# Tuning a nanobody against a bacterial VOC family protein

The target is a bacterial protein of the vicinal oxygen chelate (VOC) family, possibly one domain of a longer chain. The site covers two helical stretches and nearby loop residues.

Target sequence: MFSYATLGSNNLDKSVAFYLELLKEQGAKTLIKMDRIVFIGKSMQSPMLAICIPYNKEPATPGNGTMLSIAPGSKEKVDELYHKAIALGARCEGAPGQRIPNTFYGAYVRDLDGNKLCFNHFG

Starting nanobody (VHH): QVQLVESGGGVVQPGRSLRLSCAASGFISSTAIMGWYRQAPGKQRELVASIWKAIDSKNYADSVKGRFTISRDNSKNTMYLQMNSLKPEDTAVYYCATFSYDSSKKRSYSHWGQGTQVTVSS

Folding the sequences together gives this model.
Amino acid sequence: MFSYATLGSNNLDKSVAFYLELLKEQGAKTLIKMDRIVFIGKSMQSPMLAICIPYNKEPATPGNGTMLSIAPGSKEKVDELYHKAIALGARCEGAPGQRIPNTFYGAYVRDLDGNKLCFNHFG
Amino acid sequence: QVQLVESGGGVVQPGRSLRLSCAASGFISSTAIMGWYRQAPGKQRELVASIWKAIDSKNYADSVKGRFTISRDNSKNTMYLQMNSLKPEDTAVYYCATFSYDSSKKRSYSHWGQGTQVTVSS
Repeated sequence: MFSYATLGSNNLDKSVAFYLELLKEQGAKTLIKMDRIVFIGKSMQSPMLAICIPYNKEPATPGNGTMLSIAPGSKEKVDELYHKAIALGARCEGAPGQRIPNTFYGAYVRDLDGNKLCFNHFG
Repeated sequence: QVQLVESGGGVVQPGRSLRLSCAASGFISSTAIMGWYRQAPGKQRELVASIWKAIDSKNYADSVKGRFTISRDNSKNTMYLQMNSLKPEDTAVYYCATFSYDSSKKRSYSHWGQGTQVTVSS
């Protein structure tokens, strides 16, 4: 369904390093590298994350109401990704927890540029 | 099979210092991320400081910047947290943690110590 999503960055190299390390187990690698945008993902046939300097060259800011969520495969992996993200410099927006009984387990962070992320598991 | 053991906790008065140690047994990758977390009663576990070994990059929680220093002694496979100017709000159980990736199994691993209590009270 999705081809890719973009996240704005104020330091492209740092943001790319953050996501490559964070999502190693999910198979993340650099797929396409260009001057202001880098595509990260498992393959070109799977959804990709594109880290970019904004086209208008103004500072990147988080979009109000925008969030990307990553499903690492279990509640334990949600906990691991959350703590790893924080150790890599993300900021907490919600510690891991059962948000909806029997349905949704999630954790929330802001990346190095304030973009909101969720790590989730349906169950 | 990494094991992490914290030491150096105790009861101290505000304004004093403590040095925490995290001794690791077993292999820790040169690309591992290591860190100190803390948890106070009724609160969620929070990062205090971290080191990303691959690029020797350090991060600190805002509440401890300028007071705490994270460091490593590679010869002893030990990580340290120097805690200066301690405040009552620093009272917590402190945990060391490591996050690594095993490329042969294509799996991430996290390891946590048992924790060491730090109590700052007048």

Every structure and binding effect here is computed, not measured. Numbering is sequential along each chain and follows no antibody scheme. Swaps are always in the binder, and each variant is built on and compared with the baseline, meaning the best design so far.

## CDR2 and CDR3 against the helices

I55M changes a CDR2 isoleucine that has no steady contact with the target. The swap is predicted to improve binding and joins the baseline. The methionine rests against target A17, probably because its longer, flexible chain reaches a surface that isoleucine cannot.

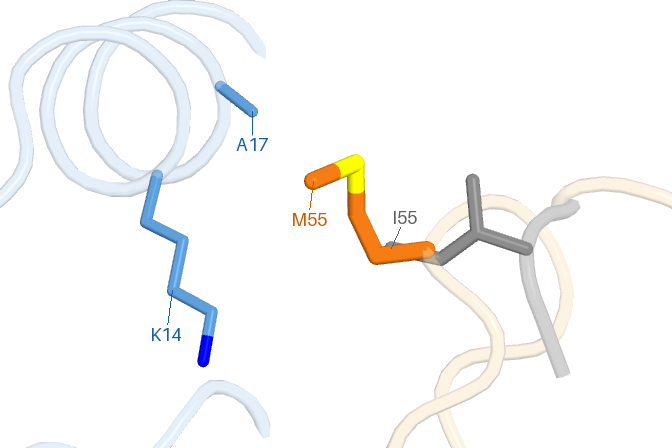
I55M near target K14 and A17, with the old side chain gray, the new one orange and target residues blue. Each close-up shows one of several predicted models, with close polar atoms joined by dashes; the text counts only contacts that most of the models share.

M55I/F99Q undoes that swap, replacing the methionine on target A17, and changes a CDR3 phenylalanine lying against target H83, K84 and A87. Predicted binding is far weaker, and no reliable bound arrangement emerges. Losing the ring is a plausible cause, though this pair alone cannot apportion the blame.

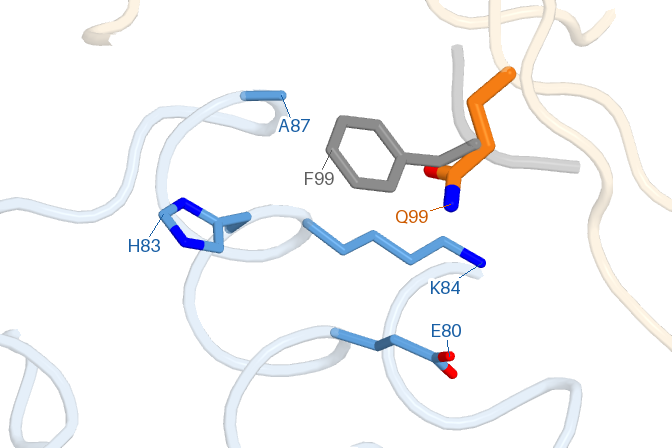
F99Q with target E80, H83, K84 and A87.

S110R replaces a CDR3 serine that touches and hydrogen-bonds to target E80. This variant underperforms in silico. Arginine bonds to target H83 instead, while binder Y37 loses its contacts with H83 and binder Q44 leaves target A95. The long side chain may disturb the framework's fit, outweighing new CDR2 contacts with target K14 and G89.

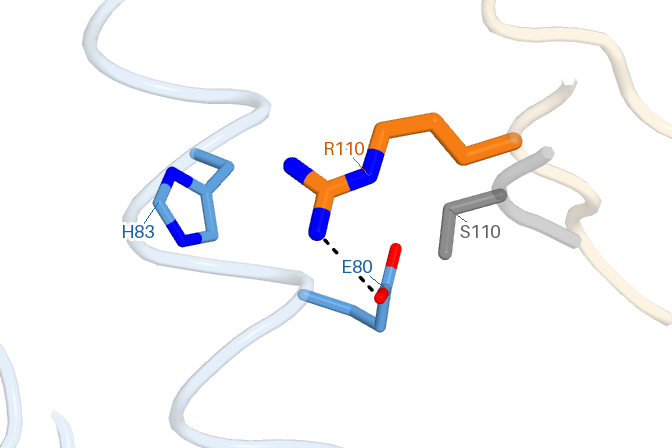
S110R beside target E80 and H83.

Y101N shortens the CDR3 residue that leans on target K24. It is expected to reduce affinity sharply. Asparagine still touches K24, but binder S108 comes away from target E25. Tyrosine may cover the lysine's hydrocarbon stem better and help position the loop.

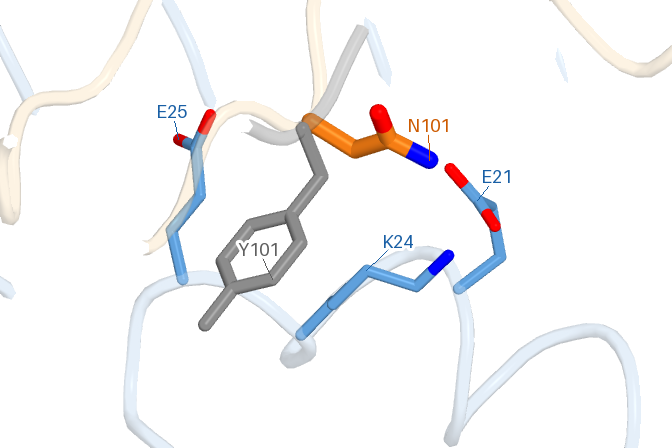
Y101N with target E21, K24 and E25.

W52M replaces a CDR2 tryptophan spanning target A17, F18, E21 and L88. Predicted binding is much weaker. Methionine keeps only L88, and binder I33 loses target A87, although binder S108 gains a backbone hydrogen bond to target E25. The broad indole seems to bridge the two helices in a way a slim chain cannot.

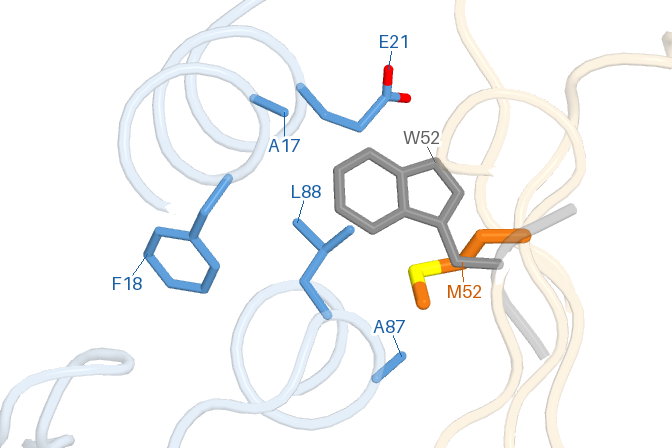
W52M among target A17, F18, E21, A87 and L88.

## CDR1 and CDR3 near the target's glutamates

A32D puts an acid in CDR1, where alanine makes no lasting target contact. It outperforms in silico, so the baseline now carries A32D/I55M. The aspartate sits near target E21, a like charge that would normally be unfavorable. Elsewhere, binder M55 gains target K14, binder I33 loses target K84, and binder S110 loses its hydrogen bond to target E80. These contacts do not readily explain the gain.

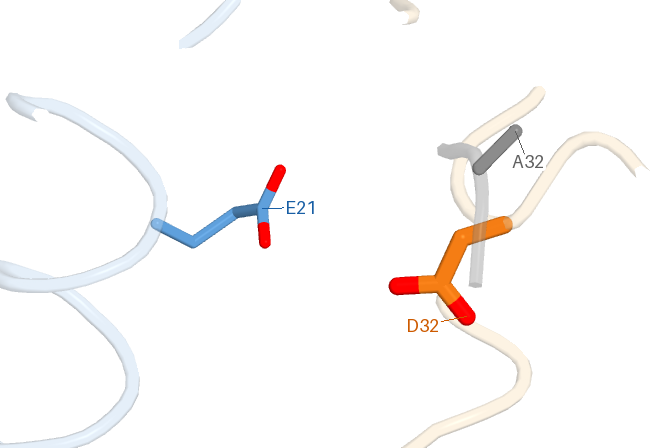
A32D and target E21.

S108F puts a large ring in place of a CDR3 serine nestled against target E25. The swap is predicted to impair binding severely, leaving no dependable model of the complex. There may be too little room for phenylalanine so close to the helix.

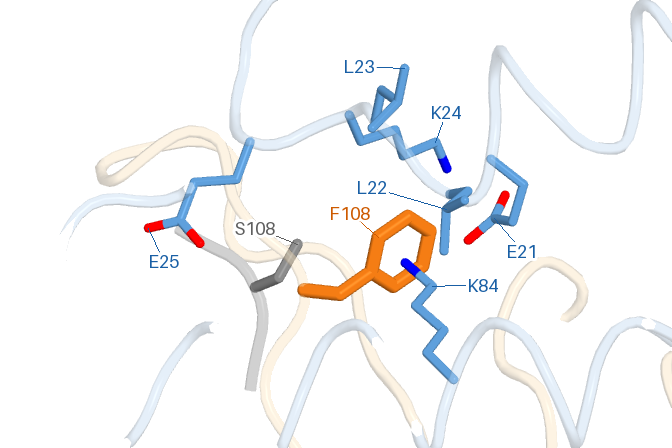
S108F overlaid on the baseline's pose, with target E21, L22, L23, K24, E25 and K84.

R107Y/S108R changes that same serine along with an arginine lying near the like-charged target K77. The pair underperforms by a wide margin in silico. The tyrosine finds no steady partner, and the new arginine only grazes target E80. Binder Y109 now meets target E25, while binder W52 loses target E21. Bulk at binder position 108 could again be the trouble, but the two swaps are not separated.

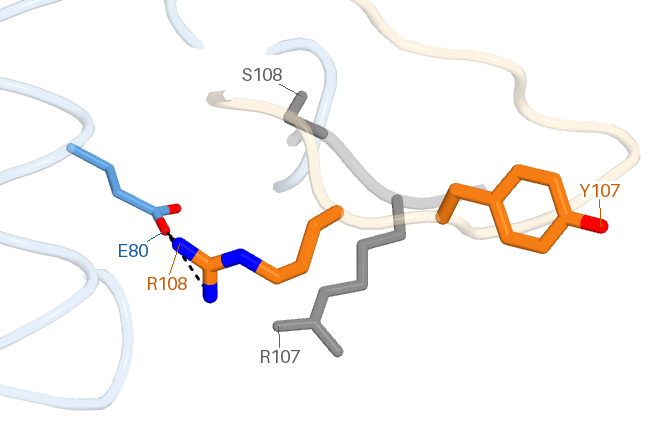
R107Y/S108R near target E80, with the old binder laid onto the new pose.

R107H changes only the arginine near target K77. Predicted binding is about the same, so the baseline keeps arginine. Histidine hydrogen-bonds to target E25 and removes the like-charge pairing. Both look helpful on paper, which suggests that this position contributes little overall.

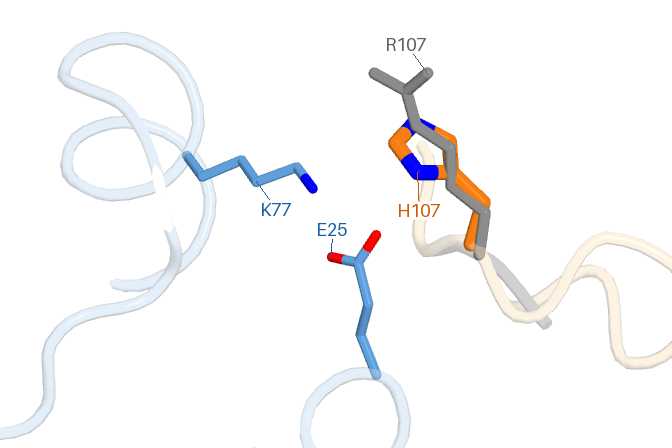
R107H with target E25 and K77.

## The helix end and the interface rim

S57Q/S110T changes two serines: one in CDR2 with no steady contact, and one in CDR3 that now only brushes target E80. Together they are expected to enhance affinity, and both enter the baseline. Glutamine hydrogen-bonds to the backbone of target L88, threonine sits against E80, and binder N59 regains a hydrogen bond to the backbone of target A87. Carbonyls at a helix's C-terminal end often lack partners, so amide donors should suit this spot, while threonine adds a methyl for packing. Neither swap can take sole credit.

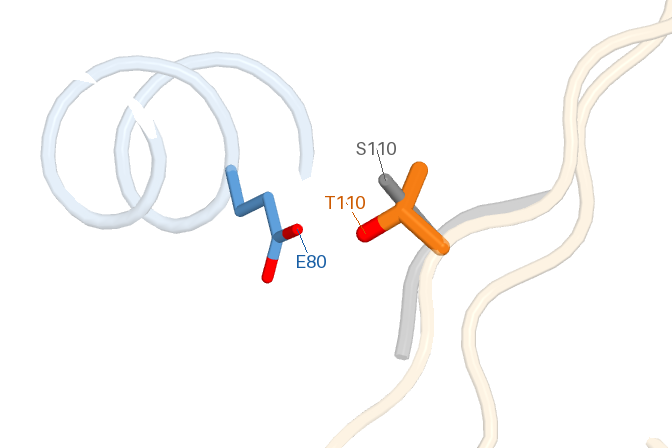
S110T beside target E80.

N59G removes the CDR2 side chain that bonds to the backbone of target A87. Predicted binding becomes far weaker, and the binder cannot be placed with confidence. The lost hydrogen bond probably matters, and glycine may also loosen the binder's backbone.

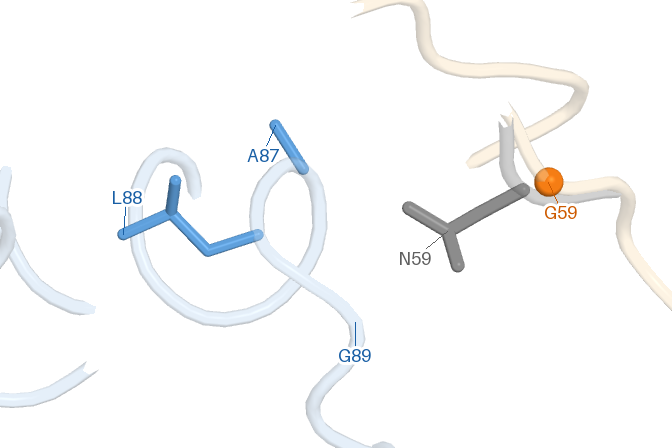
N59G laid onto the baseline's pose, with target A87, L88 and G89.

Q57L trades the amide bonded to the backbone of target L88 for a hydrophobic group. It is predicted to impair binding. Leucine contacts target K14 instead, which apparently does not repay the lost hydrogen bond.

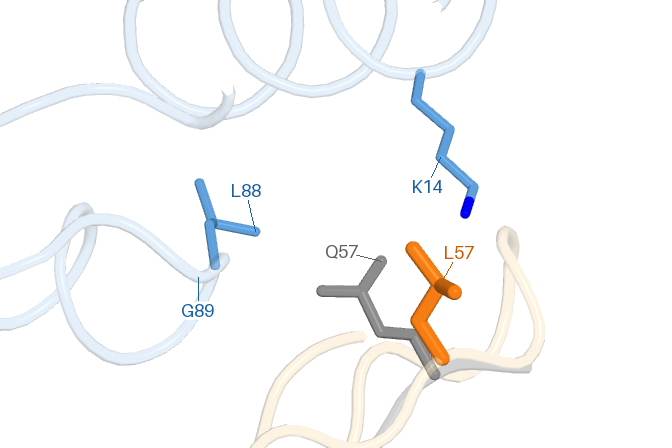
Q57L with target K14, L88 and G89.

K106G strips the side chain from a CDR3 lysine that only skims target E25. Expected affinity is essentially unchanged, and lysine stays in the baseline. Glycine makes similarly marginal contact, suggesting that the side chain does little at the interface.

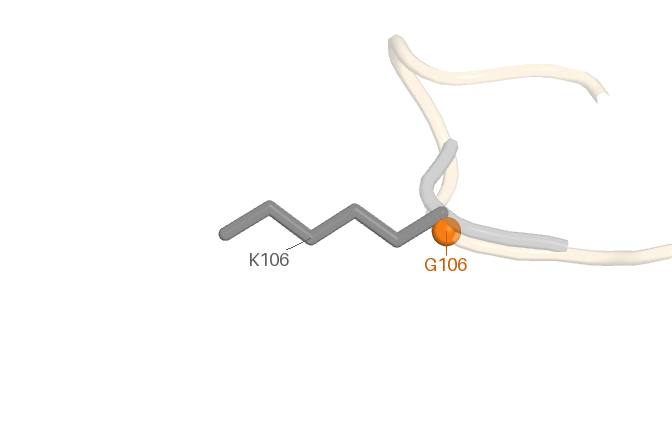
K106G, with no target residue close enough to be drawn.

## The center of the binding face

S50L enlarges a CDR2 serine that sits against target A87 and hydrogen-bonds to its backbone. The variant underperforms heavily in silico and yields no trustworthy pose. Leucine cannot make that side-chain bond and is probably too large for the gap.

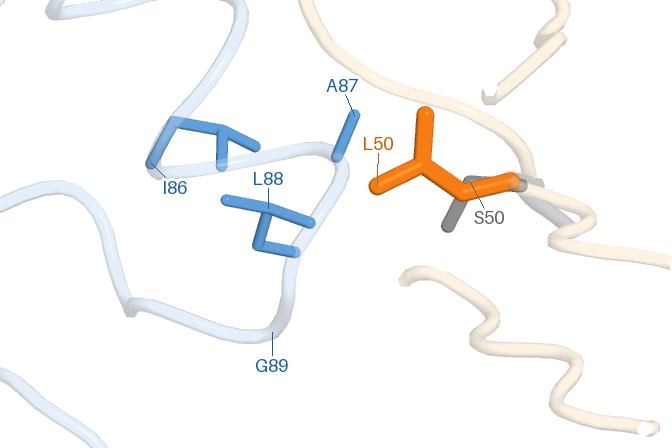
S50L overlaid on the baseline's pose, with target I86, A87, L88 and G89.

F99S puts a small polar residue in place of the ring covering target H83, K84 and A87. It is expected to reduce affinity greatly, with no convincing bound model. Serine would likely leave a hollow where the ring lay against the helix.

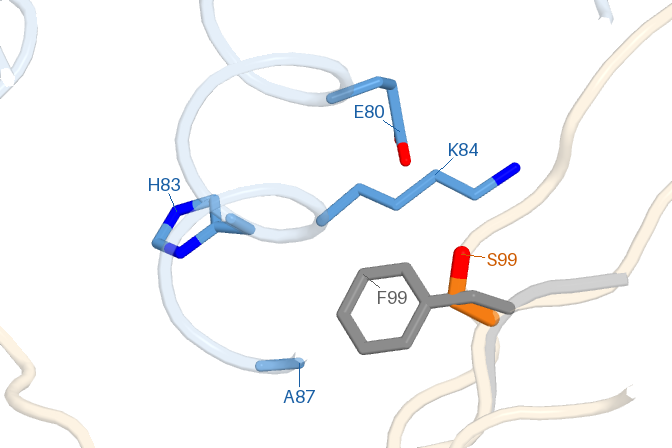
F99S with target E80, H83, K84 and A87.

I33F/F99W enlarges both that ring and the CDR1 isoleucine touching target E21 and L88. Predicted binding is again much weaker, and the binder's placement is uncertain. Overcrowding is a reasonable guess, though either swap could be responsible.

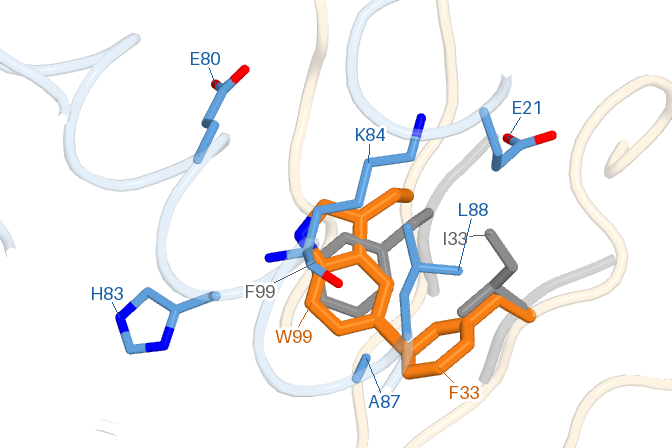
I33F/F99W laid onto the baseline's pose, with target E21, E80, H83, K84, A87 and L88.

F99Q, now on its own, replaces the ring on target H83, K84 and A87 with an amide. It is predicted to impair binding severely, and no reliable complex forms in the model. This swap is therefore damaging even with binder M55 present. Together with the serine result, it suggests that the patch needs a flat, nonpolar partner.

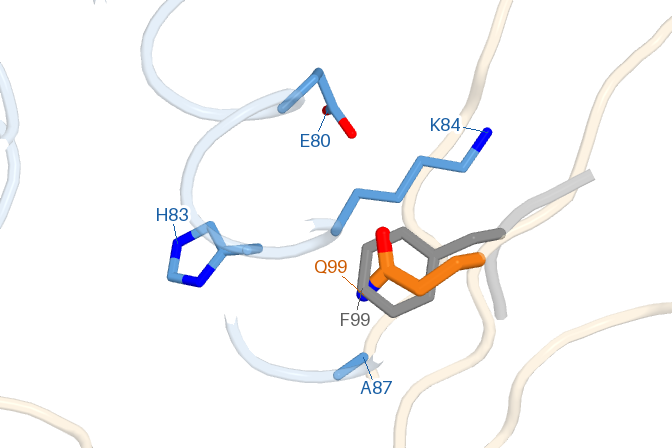
F99Q alongside target E80, H83, K84 and A87.

W52L/T110I changes the tryptophan across target A17, F18, E21 and L88, and the threonine on target E80. In silico, the pair falls far below the baseline. Leucine retains only L88, whereas isoleucine still touches E80. Binder I33 gains target K84, and binder Q44 loses target A95. The resemblance to W52M points toward the missing indole, though T110I may contribute.

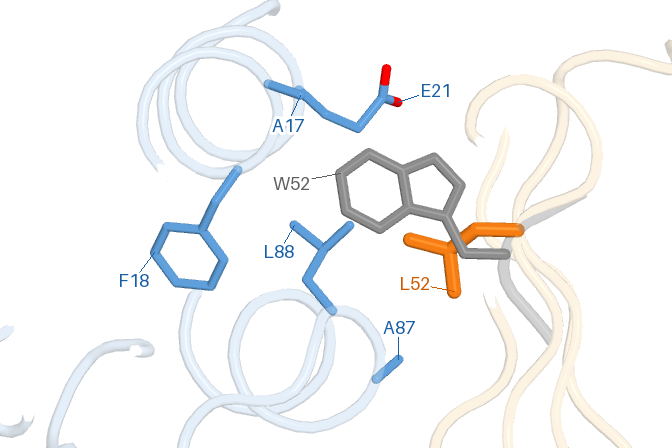
W52L among target A17, F18, E21, A87 and L88.

## The whole interface

The best design is A32D/I55M/S57Q/S110T. Its predicted binding is far stronger than the starting nanobody's, and its interface is modelled with confidence.

Final sequence: QVQLVESGGGVVQPGRSLRLSCAASGFISSTDIMGWYRQAPGKQRELVASIWKAMDQKNYADSVKGRFTISRDNSKNTMYLQMNSLKPEDTAVYYCATFSYDSSKKRSYTHWGQGTQVTVSS

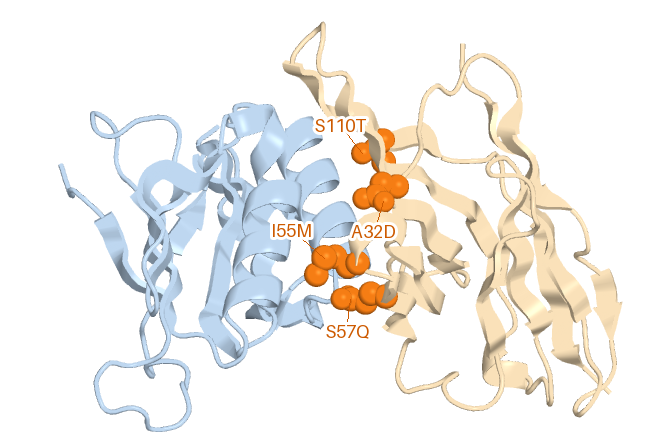
The final complex, with the target pale blue, the binder pale orange and side chains that differ from the start as orange spheres.

The predictions favor three aromatic anchors on the binder: W52 bridging target A17, F18, E21 and L88, F99 covering target H83, K84 and A87, and Y101 against target K24. They also favor hydrogen bonds to the backbone of target A87 and L88, made by a small serine at binder position 50 and amides at 57 and 59. Binder framework residues Y37, Q44, L47 and W112 add contacts, but their preferences are untested.

Around this core, the preferred binder has methionine at 55 reaching target A17, a small residue at 108 beside target E25, and a compact one such as threonine at 110 beside target E80. Aspartate at binder position 32 is favored for unclear reasons, while 106 and 107 tolerate the single swaps tried. The predictions argue against shrinking the aromatic anchors, removing the donors at the helix end, adding bulk at binder positions 50, 108 or 110, or enlarging 33 and 99 together.